The target is an acetyltransferase with this sequence: MLKGNLVGLRAIEKTDLTQLLQWRNNPEFRRFFREYRELNSENQLLWFEKYVINDPNTIMFAIVELATEKLIGACGLCYIDWVNRNADFSIYIGKNNLYIDASFAIEAAQLMEKYGFEELNLHRLWAEIYSIDEAKIKFFKELEFTQEGRFKDTHWTEGKWVDSVYYGKIGLN

The starting binder is a nanobody (VHH): DVQLQESGGGLVQAGGSLRLSCAASGSYTGPYSSGWWRQAPGKEREFVARILRKGTTVLADSVKGRFTISIDSAENTLALQMNRLKPEDTAVYYCFADLRNYYWGQGTQVTVSS

Folding the sequences together gives this model.
Amino acid sequence: MLKGNLVGLRAIEKTDLTQLLQWRNNPEFRRFFREYRELNSENQLLWFEKYVINDPNTIMFAIVELATEKLIGACGLCYIDWVNRNADFSIYIGKNNLYIDASFAIEAAQLMEKYGFEELNLHRLWAEIYSIDEAKIKFFKELEFTQEGRFKDTHWTEGKWVDSVYYGKIGLN
Amino acid sequence: DVQLQESGGGLVQAGGSLRLSCAASGSYTGPYSSGWWRQAPGKEREFVARILRKGTTVLADSVKGRFTISIDSAENTLALQMNRLKPEDTAVYYCFADLRNYYWGQGTQVTVSS
């Protein structure tokens, strides 16, 4: 377990999948995600087997609250490019439908940054954020990521086109 | 081997101000972040404020506009300026530094009387 003060990051277990599925099917979260479908338990299990277990370019964590050991969210590194040493960073906090908060999410992200930059020797972390996702835009700015681009009309959601805003952060060495 | 020590706590009337300081001892490079947490009796520890390596600050919603976090690099100290204090701000305040591990101070009591 990667331990912070309030949260820890551990491997995702099959027993986490039901709760993670419920959060992904929450409309207030799904509107910001590329996965637009209502998912069933088989979809979730297939995702776990394909990406969590079998994709060498994906590393996912369960976010747990240390005081209770309860699952509170998920984060991970996706599309890991081992040659060019970069990865996509994804995160959400499911507890109390927070999505992104000022304590759990920030601490989980800082643990992920230390893991990505120091343990995996990555050079760069990046994220693609829907332009309507104000909470994540603020979050990445607060983590000192830099906006690197904005692509027009990349996603259709809630009856309209939205842009993708790209953020990146270069490791300290 | 970083040790953190808070100072500046005490008793203050509602509407008053206090300035907390956190001194670090030992050798270290700059942390990923440093900041303040607080804990009132019978409550969970609550995030108050943090400052990241490039100077970005994040404050809890309950203290925005009233508290300011800063670093005095010349003295290697972290400060929390607390203005317009409320009885709800009564707690033990802990400073922290996030390096490879988390380092915590011992805490300083802030009591806000009505």

Numbering runs sequentially along each chain, without an antibody scheme. The target site spans a helical stretch from Ile106 to Glu118, the segment from Glu142 to Glu144, and residues near the N terminus. The binder's CDR1 and CDR3 meet Lys114 and Glu118, its CDR2 lies along Glu144, and its framework reaches Asn5 and Leu6. Every structure here, and every gain or loss in binding, is computed rather than measured.

## Round 1

Judged against the starting design, p.Tyr32Trp (CDR1) with p.Lys54Arg and p.Val58Ile (CDR2) has a looser predicted hold. Originally, binder Tyr32 hydrogen-bonds to target Glu118, Lys54 lies against target Glu144, and Val58 touches target Glu142. The mutations are conservative, yet the variant has no reliable placement to explain the loss.

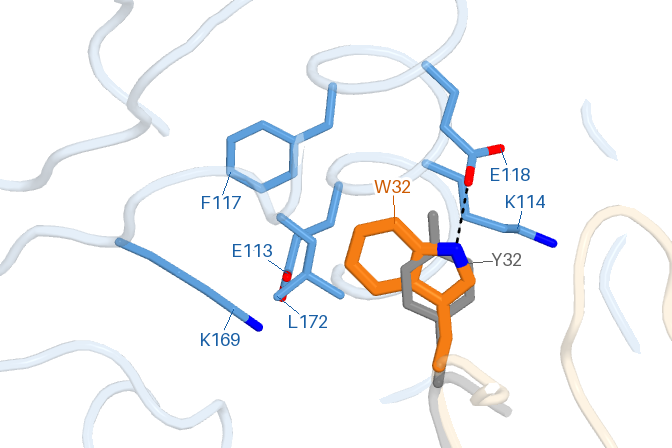
p.Tyr32Trp near target Glu113, Lys114, Phe117 and Glu118, with the old side chain gray, the new one orange and target residues blue. These views use one predicted model apiece and draw its polar contacts as dashes; a bond that most other predictions lack is treated as absent in the text.

## Round 2

The predicted interface for p.Gly30Ser, p.Tyr32Trp and p.Val58Ile is better than the starting one, making this the running best. Trp32 keeps the hydrogen bond to target Glu118, adds a backbone bond to Gln110, and extends its contact from Lys114 to Glu113 and Phe117. Ile58 reaches target Ile106 as well as Glu142. Larger side chains plausibly cover more nonpolar surface, but round 1 had both, so context matters. Position 30, in CDR1, has no lasting contact either way.

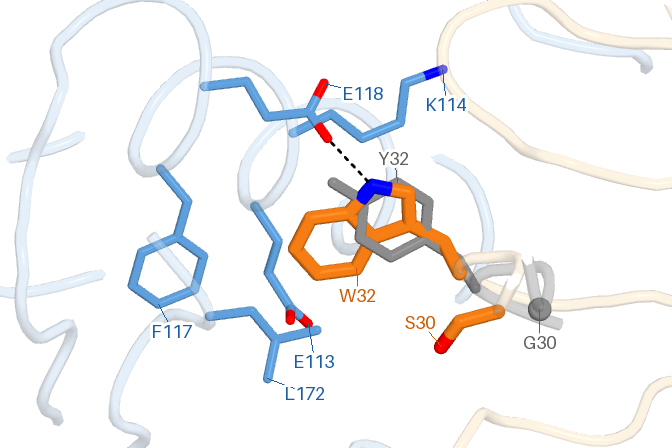
p.Tyr32Trp and p.Gly30Ser, with target Glu113, Lys114, Phe117 and Glu118.

## Round 3

In CDR3, p.Asp98Glu, p.Leu99Asn and p.Arg100Asn are predicted to weaken binding greatly. All three original residues meet target Lys114: Asp98 by a salt bridge, Leu99 through its backbone, and Arg100 only marginally. The variant cannot be placed reliably. Glutamate keeps the charge, so its extra length or the neighbouring mutations may be responsible.

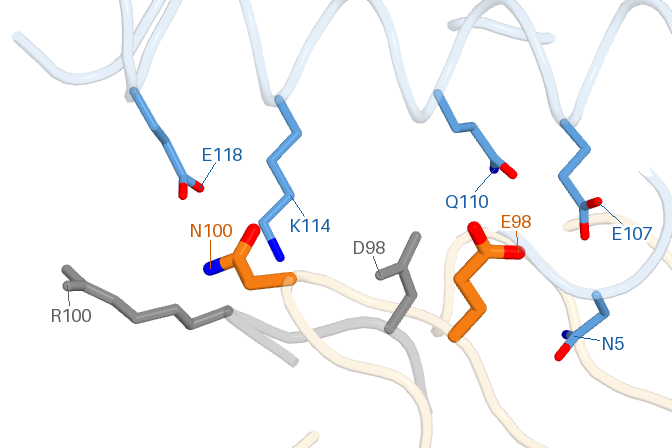
p.Asp98Glu and p.Arg100Asn, with target Gln110, Lys114 and Glu118.

## Round 4

Against the running best, p.Tyr28Leu, p.Leu52Met and p.Lys54Arg give a firmer modelled hold and are carried forward. In CDR2, Met52 retains leucine's contacts with target Leu143 and Glu144 and adds Gln110, perhaps through its longer, flexible chain. Arg54 meets target Glu144 as lysine did, so arginine is tolerated in this background. CDR1 position 28 stays out of steady contact. The gain comes despite Trp32 losing target Phe117.

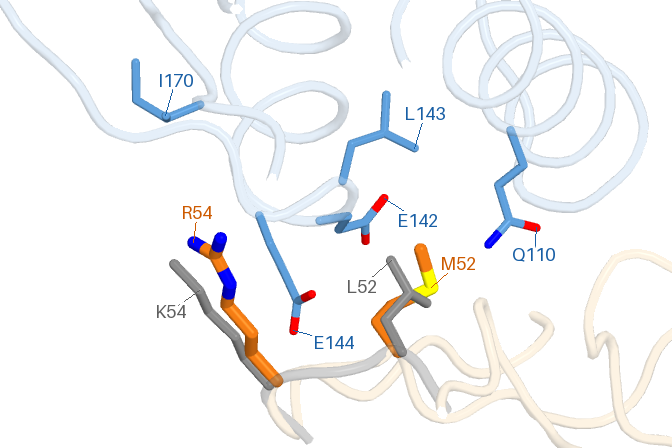
p.Leu52Met and p.Lys54Arg, with target Gln110, Leu143 and Glu144.

## Round 5

With p.Met52Ser and p.Ile58Arg, the predicted interface is far worse than that of the running best. No dependable pose emerges. Serine is probably too short to span target Gln110 and Leu143 as Met52 does, while arginine brings a charge to where Ile58 meets the hydrophobic target Ile106.

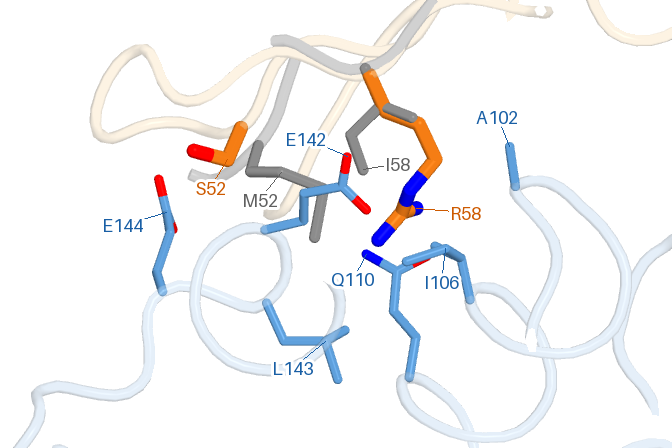
p.Ile58Arg and p.Met52Ser laid onto the earlier design's pose, with target Ile106, Gln110, Glu142 and Leu143.

## Round 6

Together, p.Ser33Ile, p.Arg53Met and p.Ile58Leu are expected to weaken binding sharply. Isoleucine removes the CDR1 hydroxyl available to bond with target Gln110, and leucine reshapes the contact with target Ile106 and Glu142. Arg53, in CDR2, only grazes target Glu144 and Leu172. With the variant's position uncertain, these costs cannot be separated.

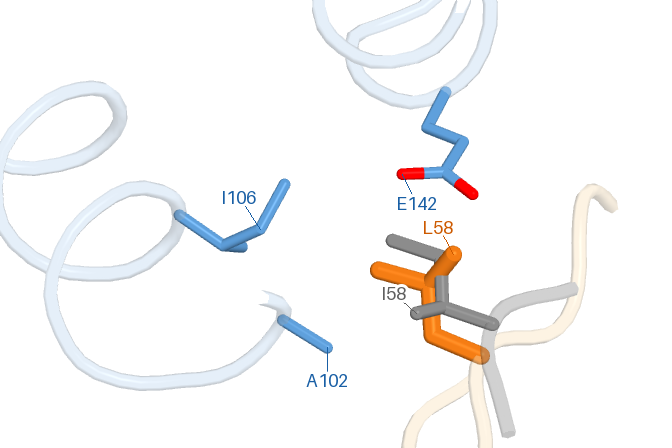
p.Ile58Leu, with target Ala102, Ile106 and Glu142.

## Round 7

Beside the running best, the variant with p.Met52Gln and p.Arg53Ser has a much looser predicted hold. Gln52 hydrogen-bonds to target Gln110 and the Glu142 backbone but gives up Leu143. Ser53 replaces arginine's glancing contacts with a hydrogen bond to target Glu144. New polar bonds must repay the cost of displacing water, and here they may not make up for the lost hydrophobic contact.

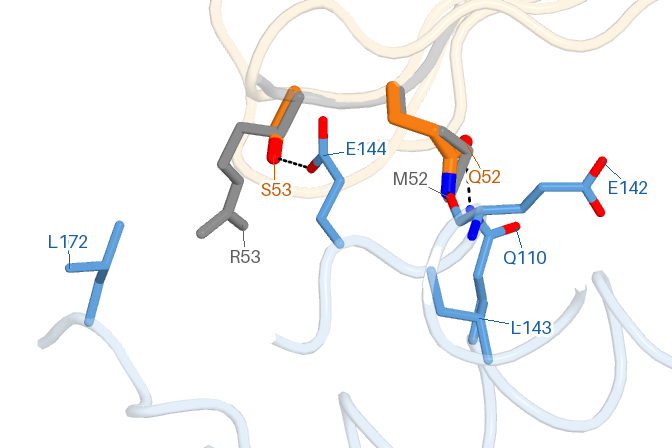
p.Met52Gln and p.Arg53Ser, with target Gln110, Glu142, Leu143 and Glu144.

## Round 8

For p.Pro31Ala in CDR1 and p.Leu99Phe in CDR3, the computed interface is better, and this becomes the running best. Neither position holds a steady target contact just before or after the change. Elsewhere, binder Arg50 gains a salt bridge to target Glu107, and binder Tyr102 loses target Gly4. Any benefit is presumably indirect, perhaps through loop shape.

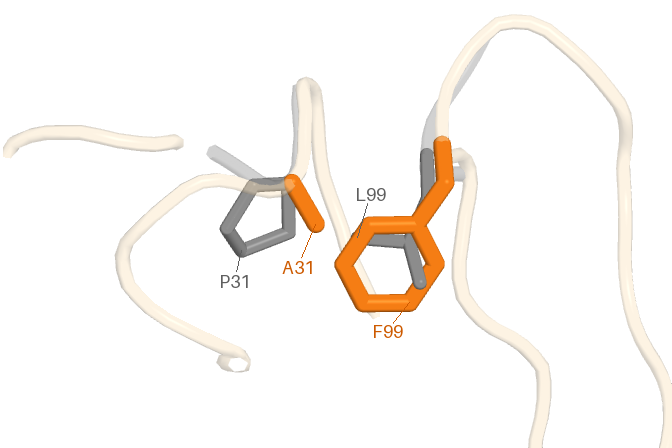
p.Leu99Phe and p.Pro31Ala, with no target residue near enough to draw.

## Round 9

Combining p.Trp32Tyr with p.Met52Gly is predicted to weaken binding severely, and the binder finds no settled position. Tyrosine offers a smaller ring to target Glu113, Lys114 and Glu118, though it served in the starting design. Glycine removes the whole side chain lying against target Gln110 and Leu143, which may be the greater loss.

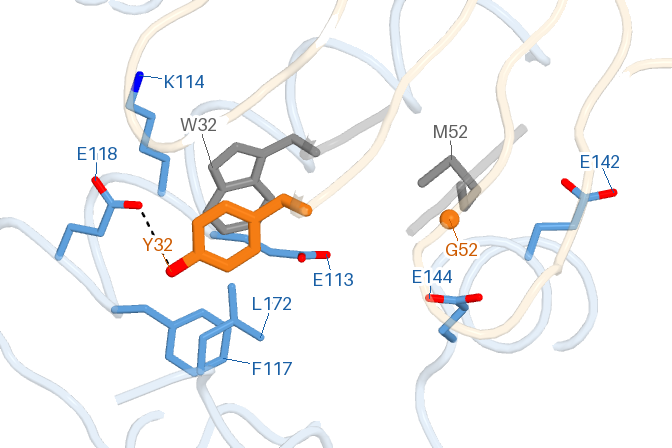
p.Trp32Tyr and p.Met52Gly, with target Glu113, Lys114, Glu118 and Glu144.

## Round 10

Compared with the running best, p.Arg53Leu, p.Gly55Phe and p.Asp98Tyr leave a far looser predicted hold. Beforehand, Arg53 touches target Leu172, the Gly55 backbone bonds to target Glu144, and Asp98 pairs with target Lys114. The new pose is unresolved, but phenylalanine could distort the CDR2 turn, and tyrosine cannot form the salt bridge.

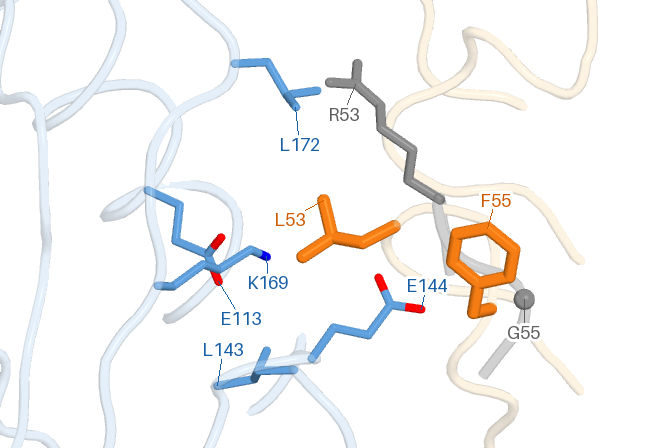
p.Arg53Leu and p.Gly55Phe laid onto the earlier design's pose, with target Leu143, Glu144 and Leu172.

## Round 11

The modelled interface for p.Ser33Ala, p.Arg54Asn and p.Tyr102Lys is much worse than that of the running best. The binder shifts. Ala33 loses the bond to target Gln110, Asn54 leaves target Glu144 for Leu172, and Lys102 in CDR3 trades target Asn5 for a salt bridge with Glu107. Binder Trp32 regains target Phe117 but loses Gln110 and Glu113. The new contacts apparently do not compensate for the old ones.

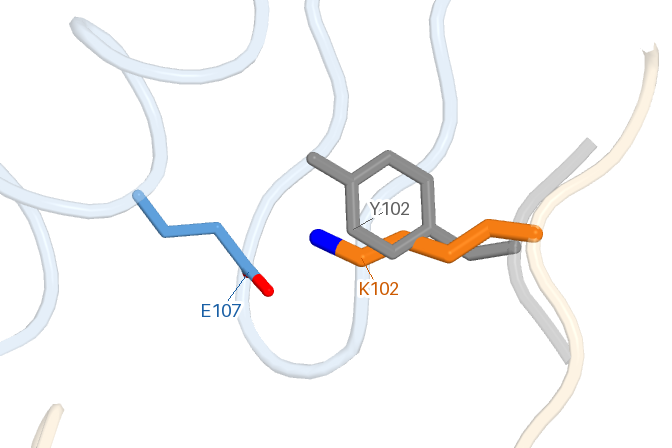
p.Tyr102Lys and target Glu107, with the old binder laid onto the new pose.

## Round 12

The combination of p.Arg54Ile, p.Asp98Leu and p.Arg100Lys is predicted to weaken binding greatly. In the running best, Arg54 lies along target Glu144, while Asp98 and Arg100 form salt bridges with target Lys114 and Glu118. The variant lacks a trustworthy pose, plausibly because two hydrophobic side chains now face charged partners.

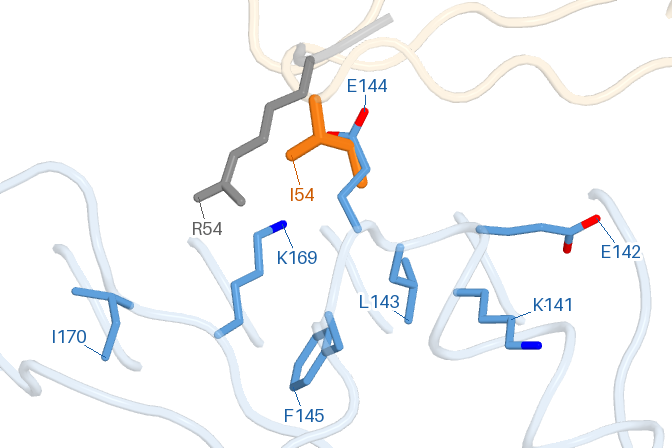
p.Arg54Ile laid onto the earlier design's pose, with target Glu142, Leu143 and Glu144.

## Round 13

Relative to the running best, p.Arg54Leu with p.Arg100Lys has a much looser computed hold. Asp98 is intact this time, yet placement is still unreliable. Leucine may suit the acidic target Glu144 poorly, or lysine may not reproduce arginine's broad contact with target Glu118.

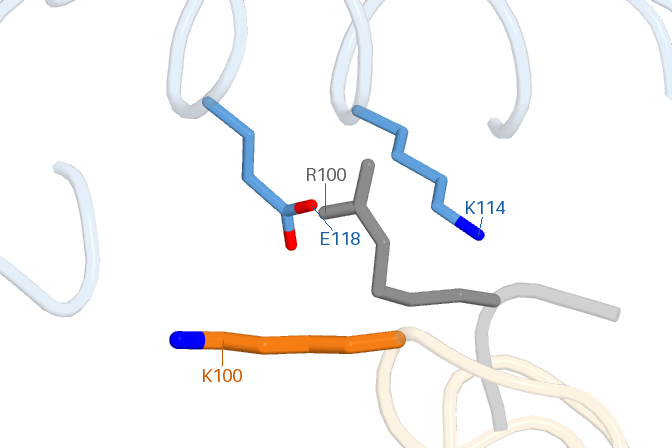
p.Arg100Lys, with target Lys114 and Glu118.

## Round 14

With p.Arg53Lys, p.Thr56Gly and p.Tyr102Lys, the expected interface is far poorer than that of the running best. The original residues touch target Leu172, Glu144 and Asn5, respectively, and no clear pose replaces theirs. Thr56, in CDR2, bonds to Glu144 through both backbone and side chain and also touches target Glu142. Glycine removes that hydroxyl and may loosen the loop.

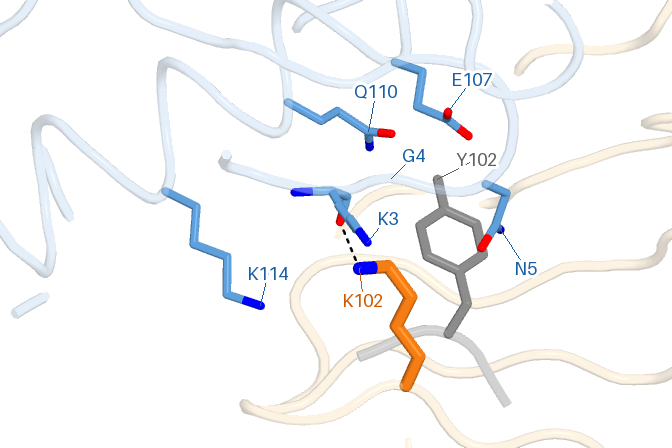
p.Tyr102Lys, with target Gly4, Asn5 and Glu107.

## Round 15

Introducing p.Trp32Gln, p.Arg50Ile and p.Tyr102Gln is predicted to weaken binding sharply. The variant, whose position is uncertain, gives up the rings that lie against target Lys114 and Asn5. Isoleucine might still suit target Ile106, which Arg50 touches from CDR2, but it cannot pair with Glu107.

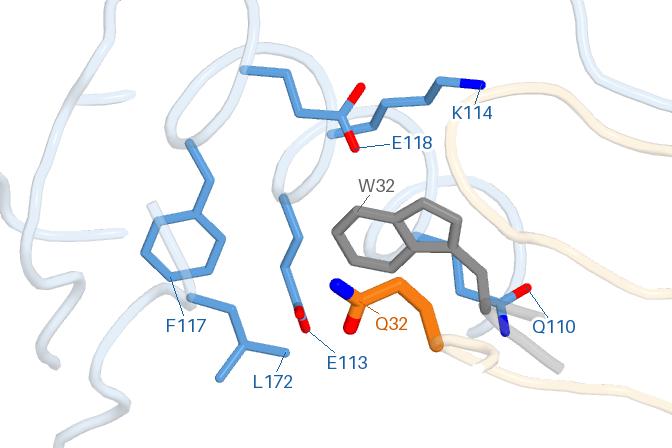
p.Trp32Gln, with target Gln110, Glu113, Lys114 and Glu118.

## Round 16

Judged against the running best, p.Arg50His, p.Thr56Ser and p.Ile58Ser give a far looser predicted hold, with no convincing pose. Histidine is shorter than arginine and mostly neutral, so it is a poor candidate for the salt bridge to target Glu107. The serines offer less nonpolar surface to target Ile106 and Glu142, although Ser56 keeps a hydroxyl.

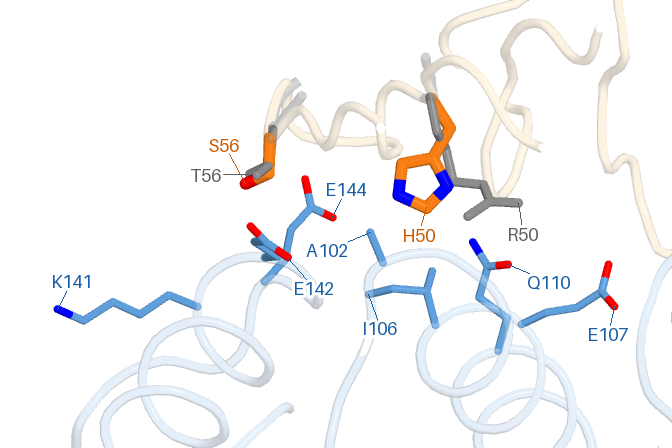
p.Arg50His and p.Thr56Ser, with target Ile106, Glu107, Glu142 and Glu144.

## The overall best

The best design comes from round 8: DVQLQESGGGLVQAGGSLRLSCAASGSLTSAWSSGWWRQAPGKEREFVARIMRRGTTILADSVKGRFTISIDSAENTLALQMNRLKPEDTAVYYCFADFRNYYWGQGTQVTVSS

It carries p.Tyr28Leu, p.Gly30Ser, p.Pro31Ala, p.Tyr32Trp, p.Leu52Met, p.Lys54Arg, p.Val58Ile and p.Leu99Phe. It is predicted to bind far better than the start, with moderate confidence in the modelled interface.

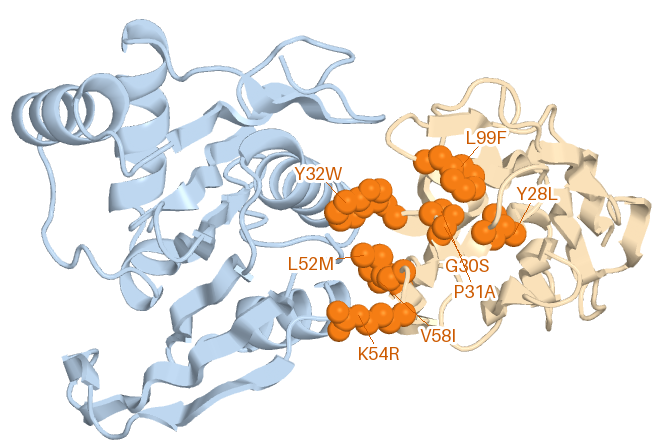
The final complex, with the target pale blue, the binder pale orange and side chains that differ from the start as orange spheres.

## What this target wants

Mutations always came in groups, so preferences at single positions are inferences. The predictions favor a large aromatic at binder position 32, against target Glu113, Lys114 and Glu118, beside a small hydroxyl at 33 for target Gln110. They favor hydrophobic side chains at 52 and 58, with methionine reaching target Leu143 and isoleucine meeting target Ile106.

Along target Glu144, they favor a long basic residue at 54, glycine at 55 and threonine at 56, all bonding through the backbone. Binder Arg50, Asp98 and Arg100 complement target Glu107, Lys114 and Glu118. At the edges, binder Arg53 touches target Leu172, while Tyr102 and the framework cover target Asn5 and Leu6.

The predictions argue against shrinking or polarizing positions 52 and 58, removing the charged partners, or trading established contacts for a new hydrogen bond or salt bridge.